Side-chain replacements in a minibinder against a cellobiose-specific IIA component

The target is the cellobiose-specific IIA component of the phosphotransferase system (PTS) from Bacillota.

Target sequence: MLDLEQLNEISMQIILNAGDARAIIEEVIVCIEEGNFEEAEEKMSEAKKKISFAHSSQTKAIQGEAMGDKLPYSVLFAHAQDTLMVVMSELNTTRRLMKLFKKYDKR

Starting minibinder sequence: MKTVKEVTEEVVSKVFDPNDPDDAELLEILEELYEALEENESDEVRLAKILKKIDFIMHMSFIIRVIRLIIKYFN

Modelled complex:
Amino acid sequence: MLDLEQLNEISMQIILNAGDARAIIEEVIVCIEEGNFEEAEEKMSEAKKKISFAHSSQTKAIQGEAMGDKLPYSVLFAHAQDTLMVVMSELNTTRRLMKLFKKYDKR
Amino acid sequence: MKTVKEVTEEVVSKVFDPNDPDDAELLEILEELYEALEENESDEVRLAKILKKIDFIMHMSFIIRVIRLIIKYFN
Repeated sequence: MLDLEQLNEISMQIILNAGDARAIIEEVIVCIEEGNFEEAEEKMSEAKKKISFAHSSQTKAIQGEAMGDKLPYSVLFAHAQDTLMVVMSELNTTRRLMKLFKKYDKR
Repeated sequence: MKTVKEVTEEVVSKVFDPNDPDDAELLEILEELYEALEENESDEVRLAKILKKIDFIMHMSFIIRVIRLIIKYFN
């Protein structure tokens, strides 16, 4: 069962990993701009690993609540969930842009 | 074990360059906002609100980068 301190620790891990993914997504955009799609794909995979770890952490906290454990209210956890959702959307948008630019970059 | 304050400082250092005049101005604004928040709120809540503002700034930066990428493609 998670107490507030443990939930805040999970929240901070989510925030840090999502931030790492954002930094990598910025690098992916640079790779796309340069036409370096192989490196873009490699960096995309790295960003996804950071997001996957953050998502796993969120899932563990939520699964505890679904099994009858009541999560304490945490503004930090709410923020962490919002941040993760936004970064996942940024990753997906970047992936779609990569596919589009790759298609039109050449034949 | 990292505290909320330590995580916030780490995020700030990764997002803002204090040697960049525009970033230094943003850092000053964020500090003023932190000090203006209600004194009866815990540091965790106050720092979470600051982190949310930083998240919004980062998202807008991402949107701008996407727009610039699309514009460059049509050049």

All structures are computed, and every statement about binding is a prediction drawn from them rather than a measurement.

The first step, Phe62Lys in the binder's third helix, is predicted to diminish binding greatly. The phenylalanine rests against Ile25, Ile29, Glu90 and Thr93 of the target, whereas the lysine variant cannot be placed on the target with confidence. Lysine might in principle pair with Glu90, but trading an aromatic ring for a charge beside two isoleucines probably costs much more than such a pairing returns. The starting sequence remains the working design.

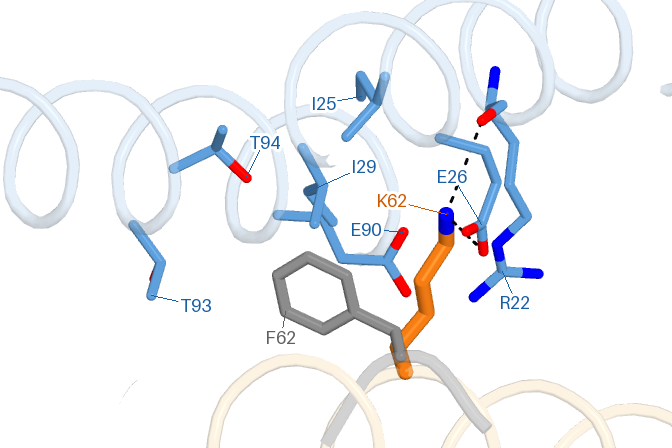
Phe62Lys, with the old side chain in gray, the new one in orange and target residues, including Ile25, Ile29, Glu90 and Thr93, in blue. The close-ups each come from a single predicted structure, whose polar contacts are dashed; the text follows the consensus of the predictions, so the two can differ.

The next step combines Lys14Tyr in the first helix with Leu69Met in the third. Predicted affinity is lower, and neither is kept. Lys14 forms a salt bridge with target Asp20, which a neutral tyrosine cannot reproduce, while Leu69 lies against target Ile32, Glu33 and Phe101, where a more flexible methionine may fit less well. The variant has no reliable pose, and either replacement could be responsible.

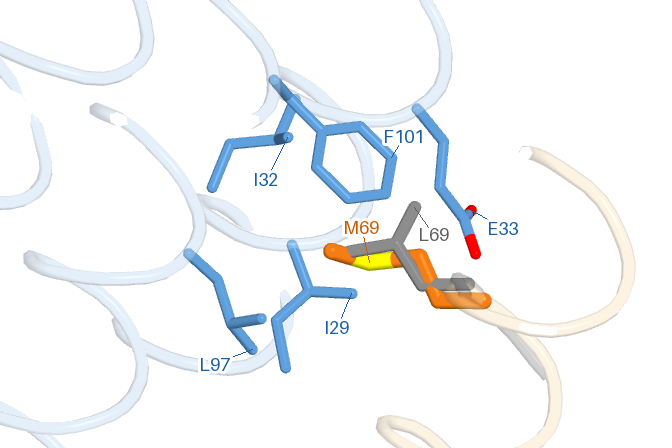
Leu69Met beside target Ile32, Glu33 and Phe101.

Tyr34Leu, in the second helix, is disfavored by the calculation and is set aside. The tyrosine has no consistent contact with the target, yet the leucine variant yields no dependable complex. The contacts do not explain this result, although an effect on the binder's own packing is possible.

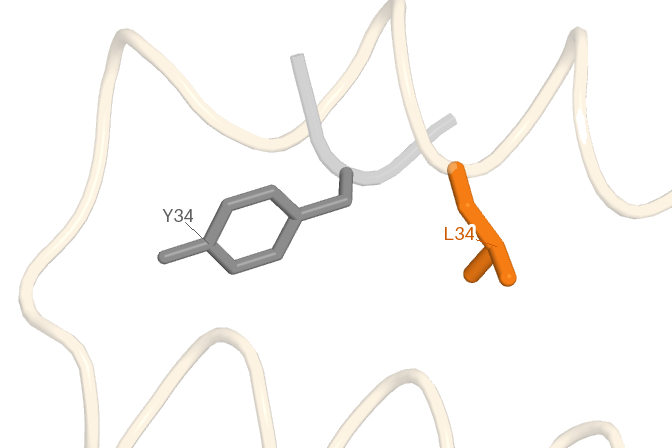
Tyr34Leu, with no target residue near enough to be drawn.

Ala48Val and Ile70Phe, toward opposite ends of the third helix, are together expected to enhance affinity. Valine keeps the alanine's contacts with target Val75 and Leu76 and also reaches His79. At binder position 70, isoleucine only grazes target Phe101, while phenylalanine settles against both Leu97 and Phe101. Elsewhere, binder Lys52 gains contact with target His79 and a salt bridge to Asp82, and binder Met1 meets target Glu5. The larger nonpolar side chains plausibly fill vacant space, though their separate contributions are unknown. Both enter the working design.

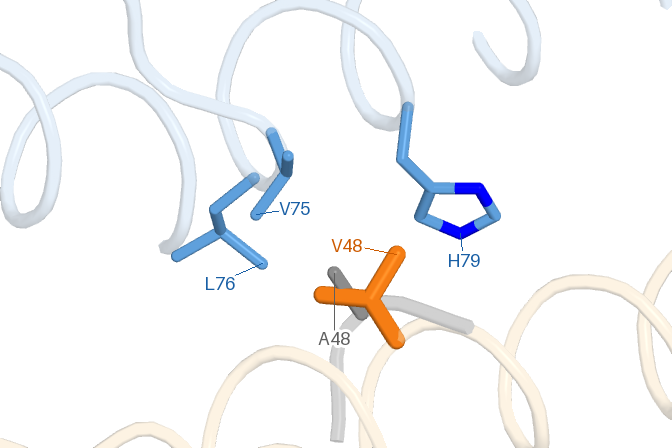
Ala48Val with target Val75, Leu76 and His79.

With Asp17Asn, in the loop after the first helix, the design is less likely to bind, by the model. Neither side chain steadily engages the target. Binder Asp55 gains a hydrogen bond to target His79 and binder Met1 loses its packing with target Glu5, but these distant shifts offer no clear explanation. Asp17 is retained.

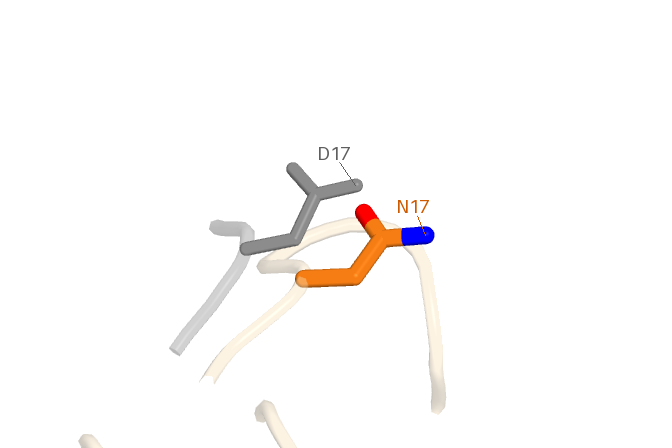
Asp17Asn, with the old binder laid onto the new pose and no target residue within drawing range.

A further step pairs Asp55Glu with Arg65Lys, both in the third helix, and is expected to reduce affinity. Lys65 preserves the arginine's salt bridge to target Glu26 and its packing against Glu26 and Ile29. Glu55 still pairs with target Arg22 and touches Thr83, but lacks the aspartate's hydrogen bond to Thr83 and its contact with His79. This suggests that the extra methylene misplaces the carboxylate, although the step does not isolate it. The pair is not adopted.

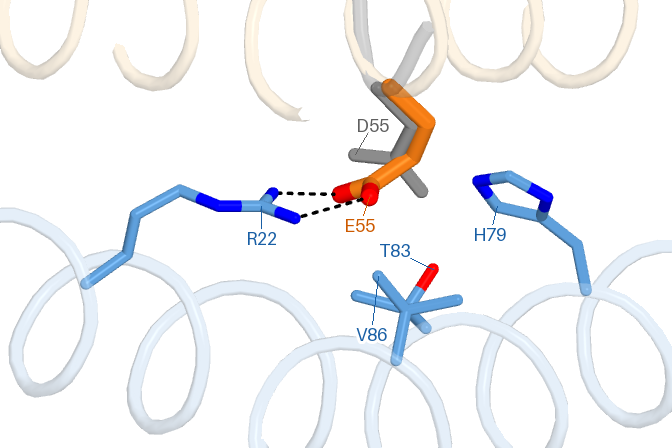
Asp55Glu among target Arg22, His79, Thr83 and Val86.

Val48Trp and Tyr73Ile, again in the third helix, give a much lower predicted affinity and are discarded. In the working design, Val48 fits against target Val75, Leu76 and His79, and Tyr73 leans on target Phe101. No trustworthy pose emerges for the variant. Tryptophan may be too bulky for the valine's site, and isoleucine may be a poor substitute for an aromatic ring.

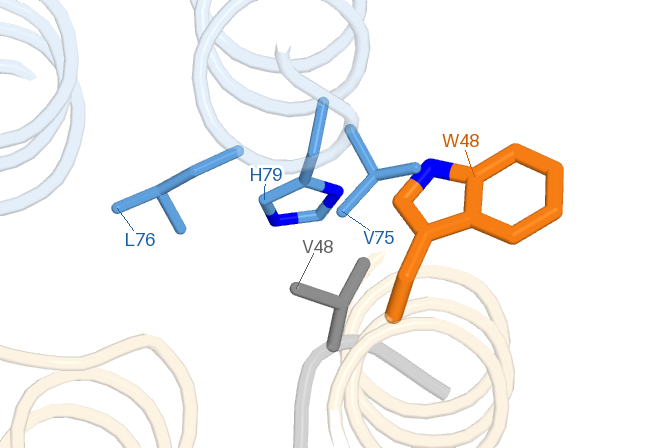
Val48Trp next to target Val75, Leu76 and His79.

Combining Asp55Glu with Phe70Ile in the same helix is strongly disfavored by the calculation. Asp55 engages target Arg22, His79 and Thr83, and Phe70 covers target Leu97 and Phe101, but the variant's placement is too uncertain for new contacts to be assigned. Returning to isoleucine presumably surrenders the ring's packing, which may compound a poorer polar fit at position 55. The working design stays as it is.

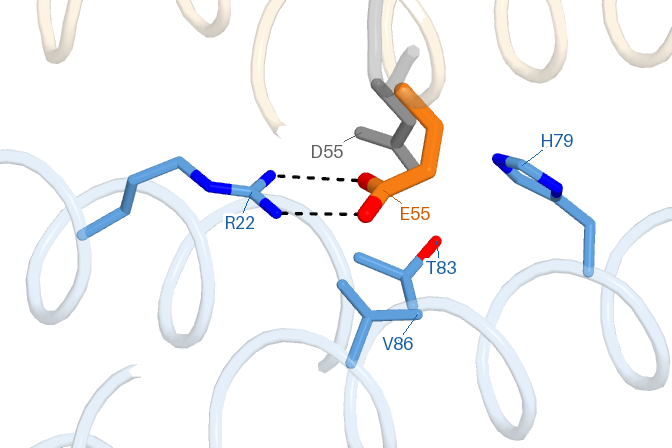
Asp55Glu shown against target Arg22, His79, Thr83 and Val86.

The third-helix replacements Leu47Gln, Met58Leu and Arg65Lys are jointly predicted to boost binding. Position 47 has no stable target contact before or after, and Leu58 lies against target Arg22 as the methionine does. Lys65 holds the salt bridge to target Glu26 but lacks the arginine's contact with Ile29. In the first helix, binder Val11 and Val15 now meet target Gly19 and Arg22 respectively, while binder Glu10 comes near the like-charged target Asp20. Binder Met1 and Lys52 lose their packing with target Glu5 and His79. Closer seating of the first helix may outweigh these costs, but no single replacement can be credited. All three are carried forward.

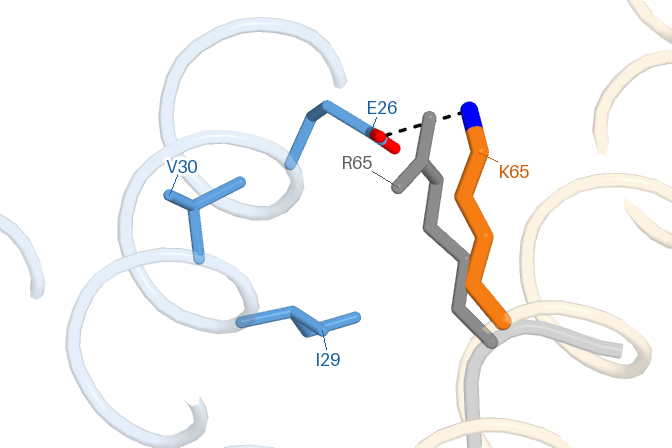
Arg65Lys alongside target Glu26, Ile29 and Val30.

Val48Leu with Tyr73Ile, near the two ends of the third helix, is expected to reduce affinity sharply. Leu48 touches target Val75 and Leu76 but no longer His79, and the nearby salt bridge from binder Lys52 to target Asp82 disappears. Ile73 still contacts target Phe101. Binder Val7 gains target Ile15, and the like-charge approach at binder Glu10 gives way to one between binder Asp23 and target Glu26. Leucine's different shape may unsettle its end of the helix, but both larger residues tried in place of Val48 come with Tyr73Ile, so the loss of the tyrosine could matter as much. Neither replacement is kept.

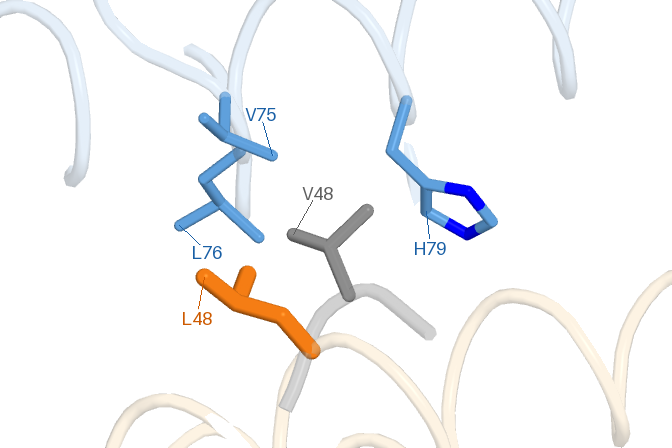
Val48Leu facing target Val75, Leu76 and His79.

When Phe62Gln and Tyr73Glu are made in the third helix, the design is far less likely to bind, by the model, and the pair is dropped. The original rings meet target Ile25, Ile29, Glu90 and Thr93 in one case and Phe101 in the other, and the variant has no convincing bound arrangement. As with lysine at position 62, polar side chains seem ill suited to these largely nonpolar surfaces.

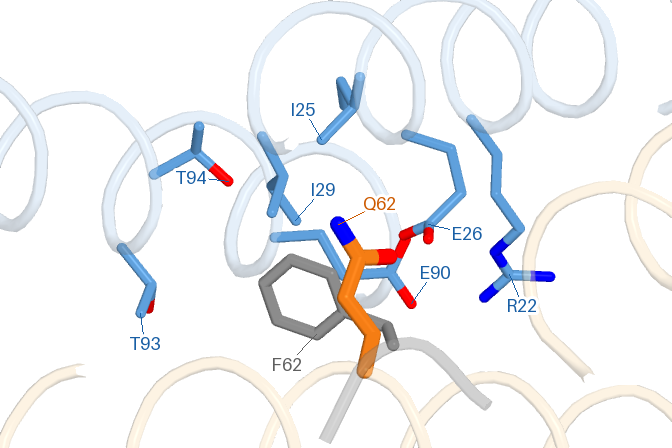
Phe62Gln amid target residues including Ile25, Ile29, Glu90 and Thr93.

Predicted affinity is higher with Met1Ser, at the binder's amino terminus. Methionine only brushes target Glu5 and Glu9, and serine only Glu9. Farther away, binder Glu10 is no longer close to target Asp20, and binder Lys65 shifts its packing from target Glu26 to Ile29. A small polar residue may suit this acidic edge, and reduced repulsion may help, though such faint contacts support little interpretation. Ser1 joins the working design.

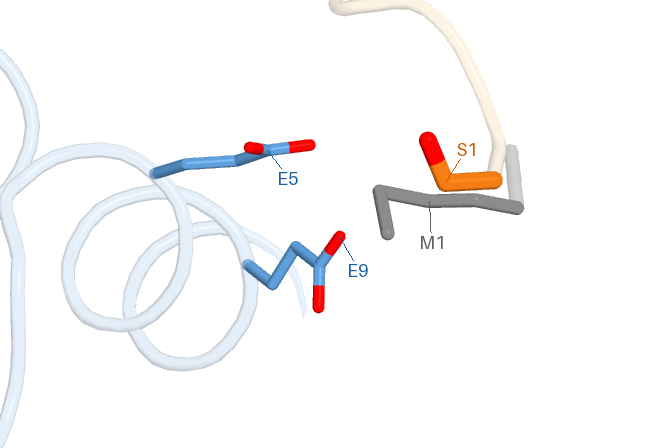
Met1Ser near target Glu5 and Glu9.

Lys2Met in the amino-terminal loop, together with Tyr34Leu in the second helix, is favored by the calculation, and both are retained. Either residue at position 2 makes only glancing contact with target Met12, and position 34 still has no steady partner on the target, so the contacts leave the gain unexplained. Because Tyr34Leu alone is disfavored in the starting design, the difference may come from Met2 or from the replacements accumulated since.

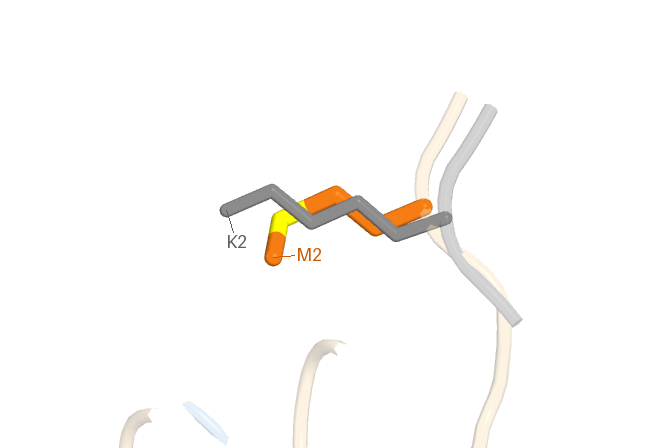
Lys2Met, with no target residue close enough to appear.

Glu44Ile, near the start of the third helix, leaves predicted affinity essentially unchanged. Both side chains rest on target Val75. The aliphatic part of glutamate may already supply what this peripheral contact can offer, and the working design keeps Glu44.

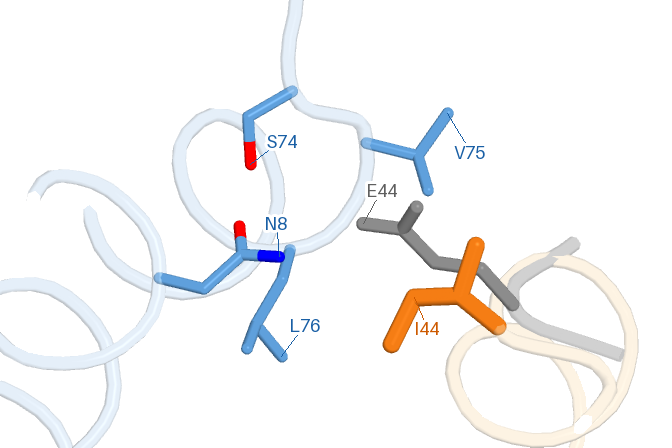
Glu44Ile with target Asn8, Ser74, Val75 and Leu76.

In the first helix, Val7Trp is predicted to diminish binding substantially. Valine sits against target Met12, Ile15 and Leu16, while tryptophan keeps Met12 and Leu16 but exchanges Ile15 for the polar Gln13. Binder Val15 also loses target Ala23 and Glu26, although binder Lys65 regains packing with Glu26. The large indole probably disturbs the seating of the whole helix, and Val7 stays.

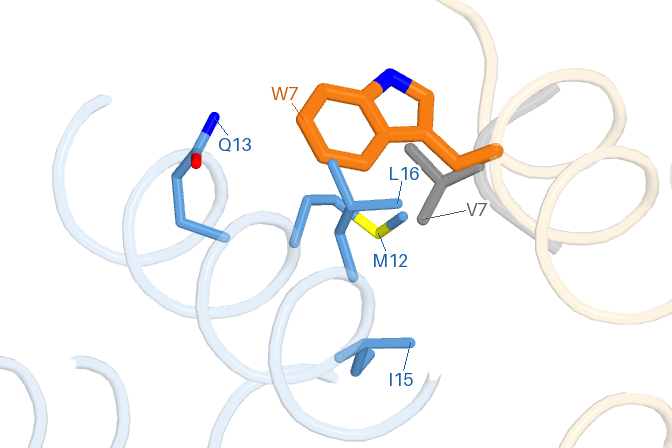
Val7Trp beside target Met12, Gln13, Ile15 and Leu16.

Phe70His and Lys72Ile, toward the end of the third helix, lower the predicted affinity. Of the phenylalanine's target partners, Leu97, Leu100 and Phe101, histidine keeps only Phe101. Ile72 still touches target Glu33 but cannot form the lysine's salt bridge, and binder Asp55 loses its packing with target Thr83. Both the reduced nonpolar coverage and the missing charge pair may contribute. The replacements are not carried forward.

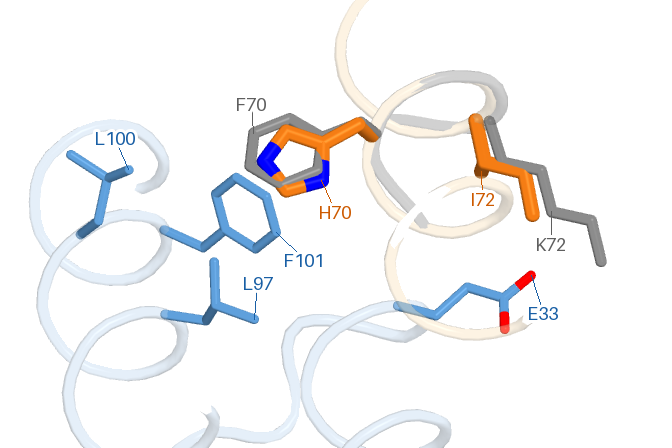
Phe70His and Lys72Ile with target Glu33, Leu97, Leu100 and Phe101.

The best design overall thus carries Met1Ser, Lys2Met, Tyr34Leu, Leu47Gln, Ala48Val, Met58Leu, Arg65Lys and Ile70Phe. Its predicted affinity is much higher than that of the starting design, and its interface is modelled with confidence.

Final minibinder sequence: SMTVKEVTEEVVSKVFDPNDPDDAELLEILEELLEALEENESDEVRQVKILKKIDFILHMSFIIKVIRLFIKYFN

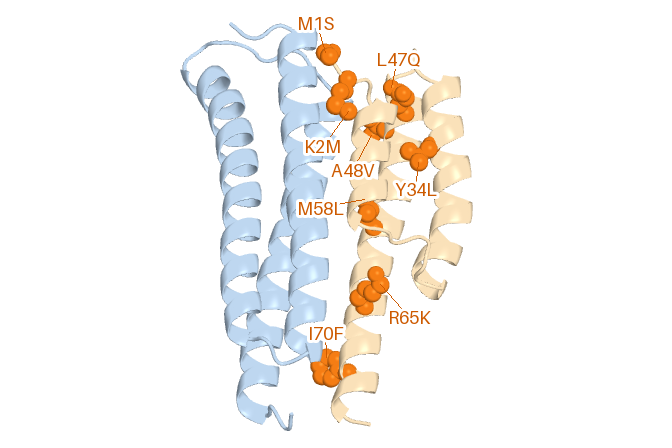
The whole final complex, with the target in pale blue, the binder in pale orange and the side chains that differ from the start as orange spheres.

The predictions favor a binder whose third helix carries most of the interface, with large nonpolar side chains on the target's hydrophobic surface. Binder Phe62 covers target Ile25 and Ile29, and binder Phe70 covers target Leu97, Leu100 and Phe101, with support from the binder's Val66, Leu69 and Tyr73. Elsewhere the favored designs use compact side chains, with valine at position 48 against target Val75, Leu76 and His79, and valines at positions 7, 11 and 15 seating the first helix.

Around this packing, the favored designs place complementary charges: binder Lys14, Lys52, Lys65 and Lys72 face target Asp20, Asp82, Glu26 and Glu33 respectively. Binder Asp55 pairs with target Arg22, and binder His59 forms a hydrogen bond with target Glu90. The calculations argue most directly against lysine at position 62 and tryptophan at position 7. On the less certain evidence of combined replacements, they also discourage enlarging Val48, lengthening Asp55, replacing Phe70 or Tyr73, and removing the charges of Lys14 or Lys72. Positions with little or no target contact also shift the predictions, so they are best evaluated in the sequence in which they will be used.